Scientist: The target is the bacterial UPF0250 protein PN36_04485: MNDEDIDLFDFPCEFSLKVMGKSADDFEVLIVKIVRRHCQDLGAVTTRSSKGGKYMSVTVAITAQSRIQLDALYTELSGHERVVMVL

The starting antibody Fv, numbered sequentially along each chain, is: VH: QVQLVQSGPEVKKPGASVKVSCKASGYTFTNYYISWVRQAPGQGLEWLGWINPKNGETNYAQKFQGRVTMTTDTSTSTASMELRSLRSDDTAVYYCARNVKDKLFAYPGGGFAALLPWGQGTLVTVSS VL: DIQMTQSPVSLSASVGDRVTITCRASQSIFGVLNWYQQKPGRAPKLLIYYNTPLKTGGPSRFSGRGSETEFSLTISSLQPEDFATYYCQQGYDNRFTFGQGTKLEIK

Backbone model:
């Protein structure tokens, strides 16, 4: 366990999760499906393309209930082969 | 408890140099970058740069390139900032602050970071 | 360097008012924007991280919004302790820049 890490968020909190990956028609659906495995209620979902259109980002508003929930979601997203970055 | 405690006020003449120190406690000093930020009387916040205590790497704001030097001493958990060729408009409160990010994000000292905590500030007055 | 432009420079408001302070980045910073509160004679205090309130930051009446270049801090019902100067700060690149600050004063 690394004691240097800081827990900056106060739960429950509204959190805006941004997930980036290569552009594909099913990327938004993929990300929403993953997020729904961890969060029952989703807020706004927005999608943006990069300059040139090779990458896209999906932003999902959630109400994160606990650190454990948020960590699990981040871990699944960041480990997914189609995900370039999670913010 | 994480704390940054700074050296006391300084009064300097134009052309001189000043060195402000910042002693850290309550955390592993080498795991976090230290930023320096100043605030002239009645003015906003101005970032001077950061230093990585682990390897001494620095990144200075362009305005201060050539005039500022940041160092650390890991044996005393102390960061220092030296500003040379002082002018009257260098009169300000100088803060050290620790670069932090949420543990979900990969650590580099630059990206995705905020400043927490801040030192109490060191007033540096430059006058004839 | 990424330029951060805050508006307004100052704002007068009454207790109970809803206020919004804006911050614009000169390029996309992908939501990597923080807000600080500073009271006279004191060091700034980190209030909002990535548009999210801190564990030890401000009360729930503070909220951050924004994406790419346009950001706002909203205080839903002003309290006497909220009269302070507020700064945005981008943390996207390895170089920090602050907005000019917005001084919030009691009317």
């Amino acid at each position: 366990m690394n004691d240097e890490d800081i827990d900056l968020f106060d739960f429950p909190c509204e959190f805006s999760l941004k997930v980036m990956g290569k552009s594909a028609d099913d990327f938004e659906v993929l990300i929403v499906k993953i997020v729904r495995r961890h969060c029952q209620d989703l807020g706004a979902v927005t999608t943006r393309s990069s300059k040139g259109g090779k990458y896209m980002s999906v932003t999902v508003a959630i109400t994160a209930q606990s650190r454990i929930q948020l960590d699990a979601l981040y871990t699944e997203l960041s480990g997914h082969e189609r995900v370039v970055m999670v913010l | 408890q994480v704390q940054l405690v700074q050296s006391g006020p300084e009064v300097k003449k134009p052309g001189a140099s000043v060195k402000v120190s910042c002693k850290a406690s309550g955390y592993t000093f080498t795991n976090y970058y230290i930023s320096w930020v100043r605030q002239a009387p009645g003015q906003g916040l101005e970032w001077l740069g950061w230093i990585n205590p682990k390897n001494g790497e620095t990144n200075y704001a362009q305005k201060f390139q050539g005039r500022v030097t940041m160092t650390t001493d890991t044996s005393t958990s102390t960061a220092s900032m030296e500003l040379r060729s002082l002018r009257s408009d260098d009169t300000a409160v100088y803060y050290c602050a620790r670069n932090v990010k949420d543990k979900l994000f990969a650590y580099p000292g630059g990206g995705f970071a905020a400043l927490l905590p801040w030192g109490q500030g060191t007033l540096v007055t430059v006058s004839s | 360097d990424i330029q951060m432009t805050q508006s307004p420079v100052s704002l007068s408001a009454s207790v109970g008012d809803r206020v919004t302070i804006t911050c614009r980045a000169s390029q996309s910073i992908f939501g990597v924007l923080n807000w600080y509160q500073q009271k006279p004679g004191r060091a700034p205090k980190l209030l909002i991280y990535y548009n999210t309130p801190l564990k030890t930051g401000g009360p729930s009446r503070f909220s951050g919004r924004g994406s790419e270049t346009e950001f706002s801090l909203t205080i839903s019902s002003l309290q006497p302790e909220d009269f302070a100067t507020y700064y945005c700060q981008q943390g996207y690149d390895n170089r920090f820049t602050f907005g000019q600050g917005t001084k919030l004063e009691i009317k």

Colleague: Nothing here is measured in a lab; all structures and outcomes are computed predictions.

Scientist: In the first round, does VH N31R/P108F push predicted affinity up or down?

Colleague: Up. The starting design has no reliable pose, but now Arg31 in CDR-H1 packs against target Glu4 and forms a salt bridge with it, while Phe108 in CDR-H3 grazes target Tyr74, Val86 and Leu87. A positive charge plausibly suits the target's acidic N-terminus, though neither mutation can take sole credit. This becomes the current lead.

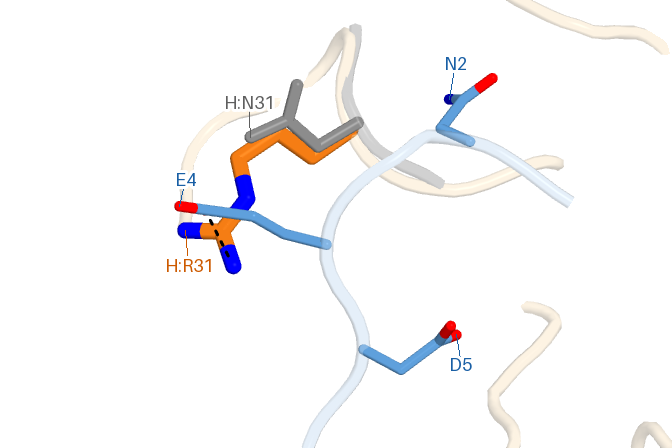
VH N31R near target Asn2, Glu4 and Asp5, with the old binder laid onto the new pose, the old side chain gray, the new one orange and target residues blue. Dashes in these pictures mark polar contacts in a single prediction; the description keeps to bonds found in a majority of the models.

Scientist: Rate VL P53R: helps, hurts or neutral?

Colleague: It hurts predicted binding badly. Pro53 in CDR-L2 has no stable target contact, yet arginine leaves no dependable pose. Proline's rigid ring may hold the loop in shape, so it stays.

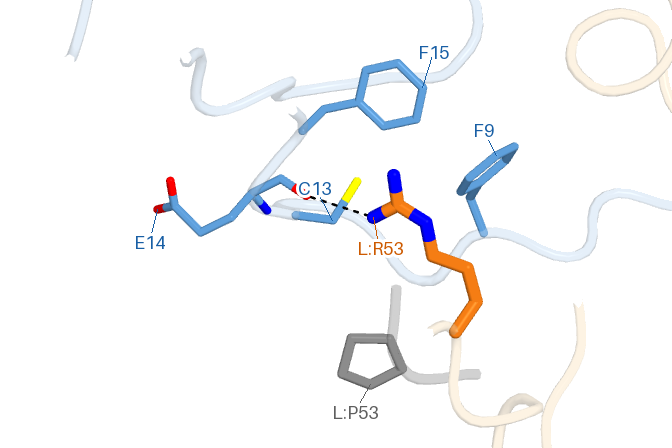
VL P53R near target Phe9, Cys13, Glu14 and Phe15.

Scientist: Is VL V32I a better binder than the current lead?

Colleague: No, they're predicted to be on par. Neither side chain at this CDR-L1 position steadily touches the target, so the extra carbon seems to have little to offer. Val32 remains.

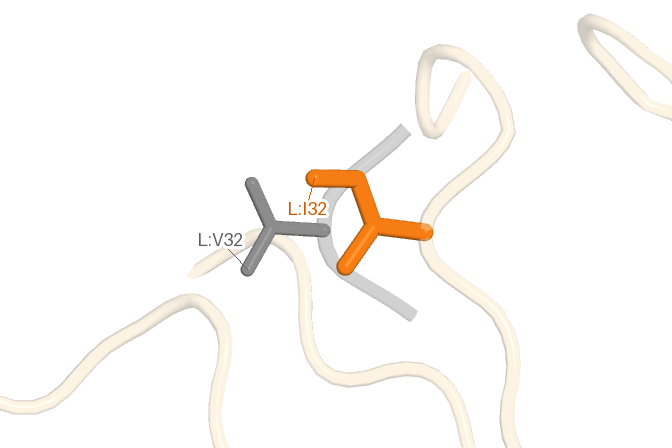
VL V32I, with no target residue close enough to draw.

Scientist: Is the interaction likely to be reinforced by VH Y32W/L104V?

Colleague: No, it's likely left as is. Trp32 rests on target Ile6 just as tyrosine does. In CDR-H3, the shorter Val104 keeps leucine's contact with target Tyr74 but loses Phe15. Elsewhere, VH Thr28 gains a hydrogen bond to target Glu4 and VH Phe105 meets target Tyr74, while VH Tyr33 leaves target Asn2. These changes may cancel, and neither mutation is kept.

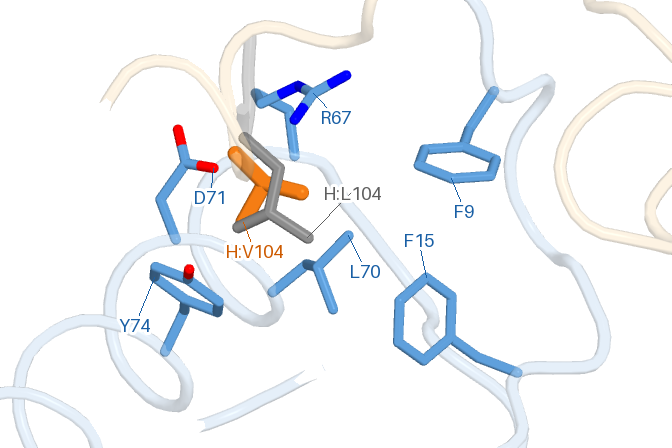
VH L104V among target Phe9, Phe15, Arg67, Leu70, Asp71 and Tyr74.

Scientist: Does VL Y49W make the binder stick better?

Colleague: No, predicted binding gets worse. Framework Tyr49 lies against target Leu8 and Phe9, and with tryptophan the pose becomes uncertain. The larger ring may not fit this hydrophobic spot, so tyrosine stays.

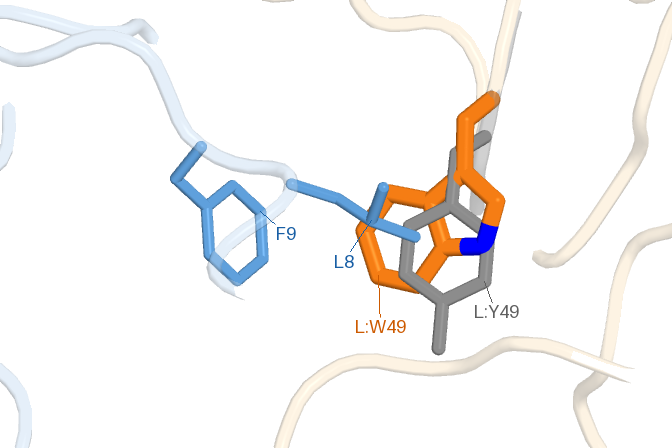
VL Y49W beside target Leu8 and Phe9.

Scientist: Does VH N52Y/D102F bind more tightly than the current lead?

Colleague: No, predicted binding is far weaker. Asn52 in CDR-H2 hydrogen-bonds to target Asn2. Asp102 in CDR-H3, despite the like charge of nearby target Asp7, forms a salt bridge with target Arg67, hydrogen-bonds to the Leu8 backbone and packs against Phe9. With the two aromatics, no reliable pose remains. Either could be responsible, and both are dropped.

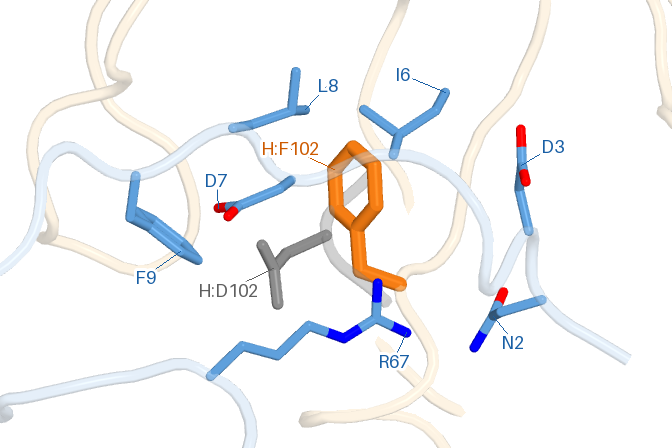
VH D102F near target residues including Asp7, Leu8, Phe9 and Arg67.

Scientist: Does VH D102L alone move affinity up or down?

Colleague: Sharply down, in the prediction. The pose dissolves even with VH Asn52 intact. Leucine is close to aspartate in size, but its side chain can neither pair with target Arg67 nor hydrogen-bond to the backbone. Losing that polar anchor could explain both rounds, and Asp102 stays.

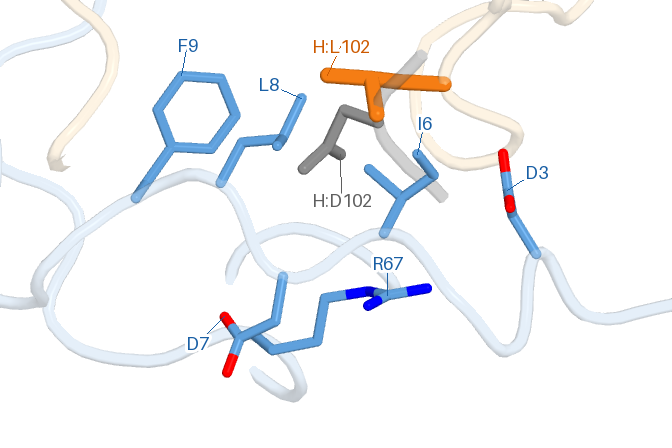
VH D102L near target residues including Asp7, Leu8, Phe9 and Arg67.

Scientist: How would you rate VL G91Y?

Colleague: It helps predicted binding. Neither glycine nor tyrosine at this CDR-L3 position steadily contacts the target, but the pose shifts. VH Asp102 gains a hydrogen bond to the target's Phe9 backbone, and VH Phe108 settles onto target Tyr74 and Thr75. VH Tyr33 loses target Asn2, and VL Thr52 loses target Phe9. The tyrosine may act indirectly by bracing neighboring loops. This is now the current lead.

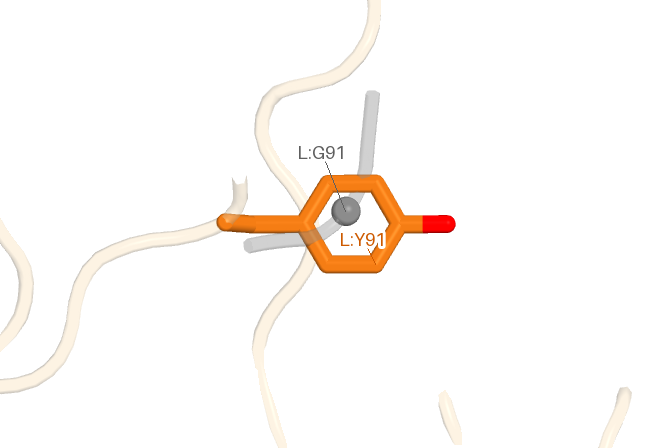
VL G91Y, with no target residue close enough to draw.

Scientist: Would VL F30L be the better binder?

Colleague: No, the two are expected to be about equal. Phe30 in CDR-L1 packs against target Leu17 and Lys18, whereas leucine only brushes Lys18; VH Tyr107 also picks up target Met1. The ring seems dispensable, but the mutation isn't adopted.

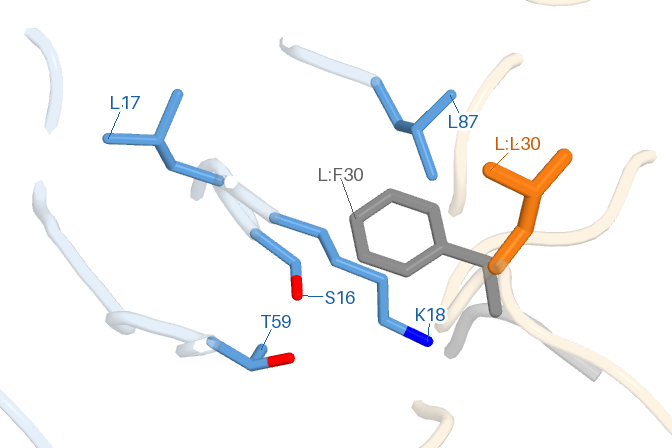
VL F30L near target Ser16, Leu17, Lys18, Thr59 and Leu87.

Scientist: Is VL P53R likely to reinforce the interaction in the current lead?

Colleague: No, it's likely to undermine it severely. Pro53 now lightly touches target Leu8 and Asp10, and arginine again gives no trustworthy pose, despite that nearby acid. Proline stays.

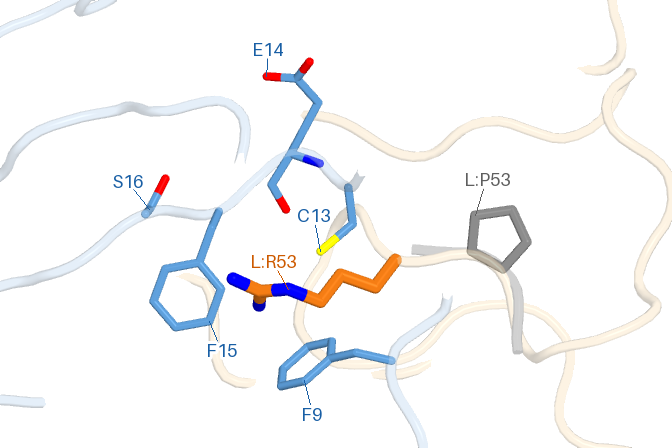
VL P53R near target Phe9 and Cys13 through Ser16, with the variant laid onto the earlier design's pose.

Scientist: Does VH R31V improve sticking to the target?

Colleague: No, modelled binding is much worse. In the current lead, Arg31 only skims target Met1 and Asn2, while valine packs against Asn2 and Glu4. VL Tyr50 and Thr52 gain target Leu87 and Phe9, respectively, but VH Phe108 loses target Thr75, and VH Lys103 leaves target Arg67, shedding both packing and a like-charge pairing. The contacts don't clearly explain such a drop; longer-range attraction to the acidic N-terminus may matter. Arg31 is retained.

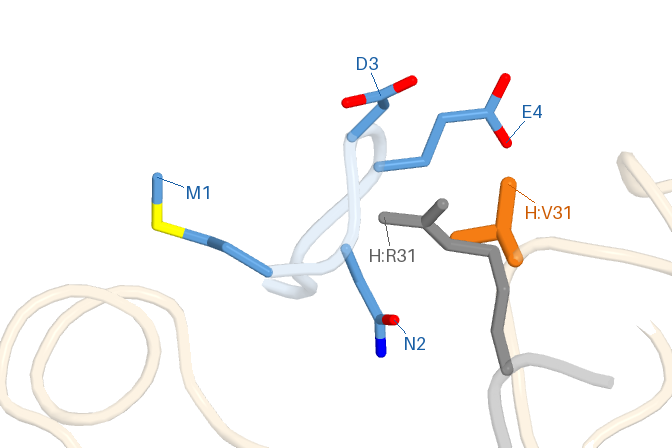
VH R31V near target Met1, Asn2, Asp3 and Glu4.

Scientist: Does the VL F30I variant bind more tightly?

Colleague: Yes, it's predicted to. Isoleucine gives up phenylalanine's contact with target Leu17, but packs against Lys18 and Leu87, and its backbone hydrogen-bonds to target Ser16. The VL Ile29 backbone also bonds to target Lys18. Since leucine brings no gain, isoleucine's branching close to the backbone may be what positions the loop. This becomes the current lead.

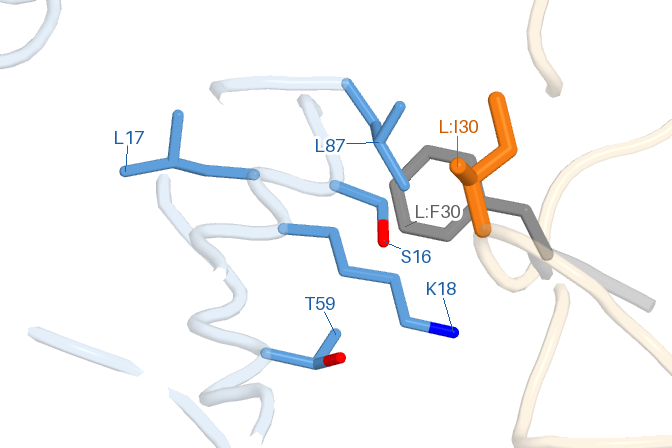
VL F30I near target Ser16, Leu17, Lys18, Thr59 and Leu87.

Scientist: With that in place, does VL P53R send affinity up or down?

Colleague: Far down, as modelled. Proline's slight contacts with target Leu8 and Asp10 again give way to an uncertain pose. They seem too minor to explain the loss, which points to loop shape or arginine's bulk. Pro53 stays.

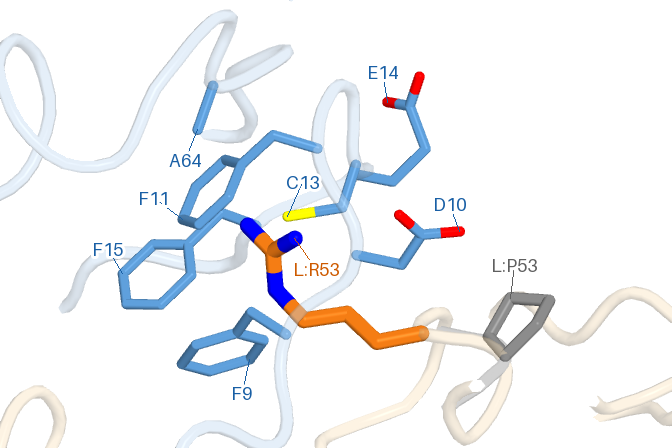
VL P53R near target residues including Phe9, Asp10 and Glu14, with the variant laid onto the earlier design's pose.

Scientist: Does VH Y33L/Y107R help, hurt or do neither?

Colleague: It helps, according to the prediction. Neither tyrosine has a steady target contact in the current lead, nor does the new Leu33 in CDR-H1. Arg107 in CDR-H3 just reaches target Asp71 and Thr75. Meanwhile, VL Ile30 loses target Leu87, and VL Thr52 loses a hydrogen bond to the target's Glu14 backbone. Positive charge near Asp71 might contribute, but the contacts neither explain the gain nor separate the mutations. Both join the current lead.

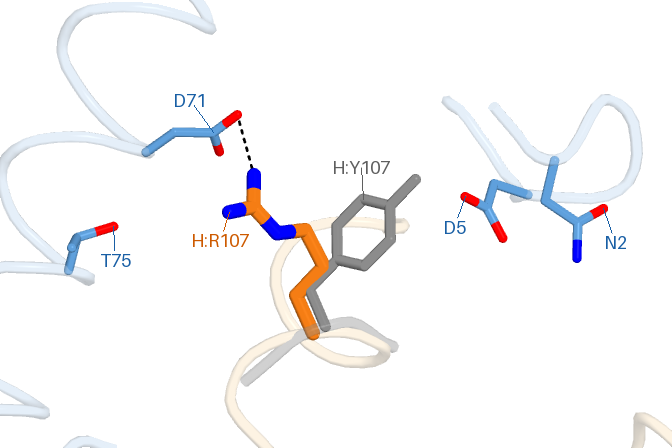
VH Y107R near target Asn2, Asp5, Asp71 and Thr75.

Scientist: Is VL Y49A/L54F a better binder than the current lead?

Colleague: No, it's predicted to be much poorer. Ala49 keeps target Leu8 but loses tyrosine's packing on Phe9. In CDR-L2, Phe54 lacks even leucine's glancing contacts with target Leu8 and Asp10. VH Asp102 and Phe112 gain packing on target Leu8, apparently without compensating. Tyrosine may be the size that suits position 49, given the tryptophan result, though Phe54 could share the blame. Neither is kept.

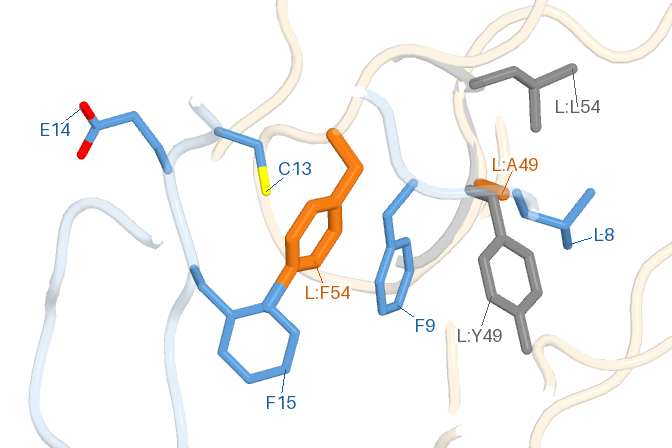
VL Y49A/L54F near target Leu8, Phe9, Cys13, Glu14 and Phe15, with the old binder laid onto the new pose.

Scientist: Which design is best overall?

Colleague: The one carrying VH N31R/Y33L/Y107R/P108F and VL F30I/G91Y. Its predicted binding is far better than the start's, with moderate confidence in the interface. Its sequence is: VH: QVQLVQSGPEVKKPGASVKVSCKASGYTFTRYLISWVRQAPGQGLEWLGWINPKNGETNYAQKFQGRVTMTTDTSTSTASMELRSLRSDDTAVYYCARNVKDKLFARFGGGFAALLPWGQGTLVTVSS VL: DIQMTQSPVSLSASVGDRVTITCRASQSIIGVLNWYQQKPGRAPKLLIYYNTPLKTGGPSRFSGRGSETEFSLTISSLQPEDFATYYCQQYYDNRFTFGQGTKLEIK

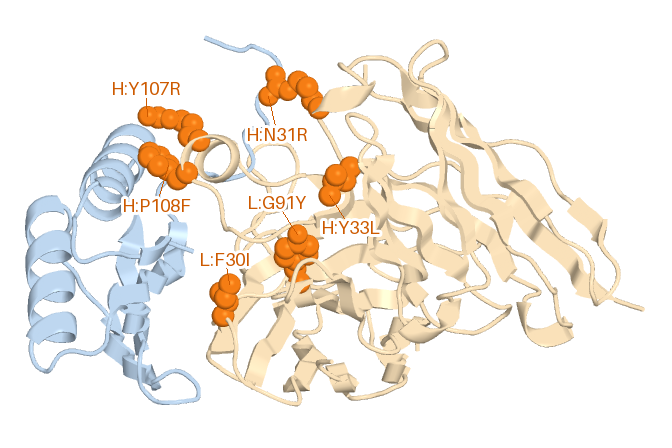
The whole final complex, with the target pale blue, the binder pale orange and side chains that differ from the start as orange spheres.

Scientist: So what does this target want from a binder?

Colleague: The predictions favor positive and polar side chains along its acidic N-terminus. In the final design, VH Arg31 forms salt bridges with target Glu4 and Asp5, VH Thr28 and Tyr32 hydrogen-bond to Glu4, and VL Lys55 pairs with target Asp7. VH Lys103 lies along that stretch, bonding backbone to backbone with target Ile6, while VH Asp102 anchors target Arg67 and the backbone of Leu8 and Phe9.

They also favor hydrophobic cover, largely aromatic: VL Tyr49 and Tyr50 across target Leu8, Phe9 and Phe15, and VH Leu104, Phe105 and Phe108 across the patch running from target Phe9 and Phe15 to helical Tyr74. VL Tyr91 and Ile30 are preferred too, perhaps for loop shape, since neither steadily contacts the target in the final model.

They disfavor hydrophobic replacements for VH Asp102, valine for VH Arg31, arginine for VL Pro53, and tryptophan for VL Tyr49, as well as shrinking that tyrosine together with VL L54F.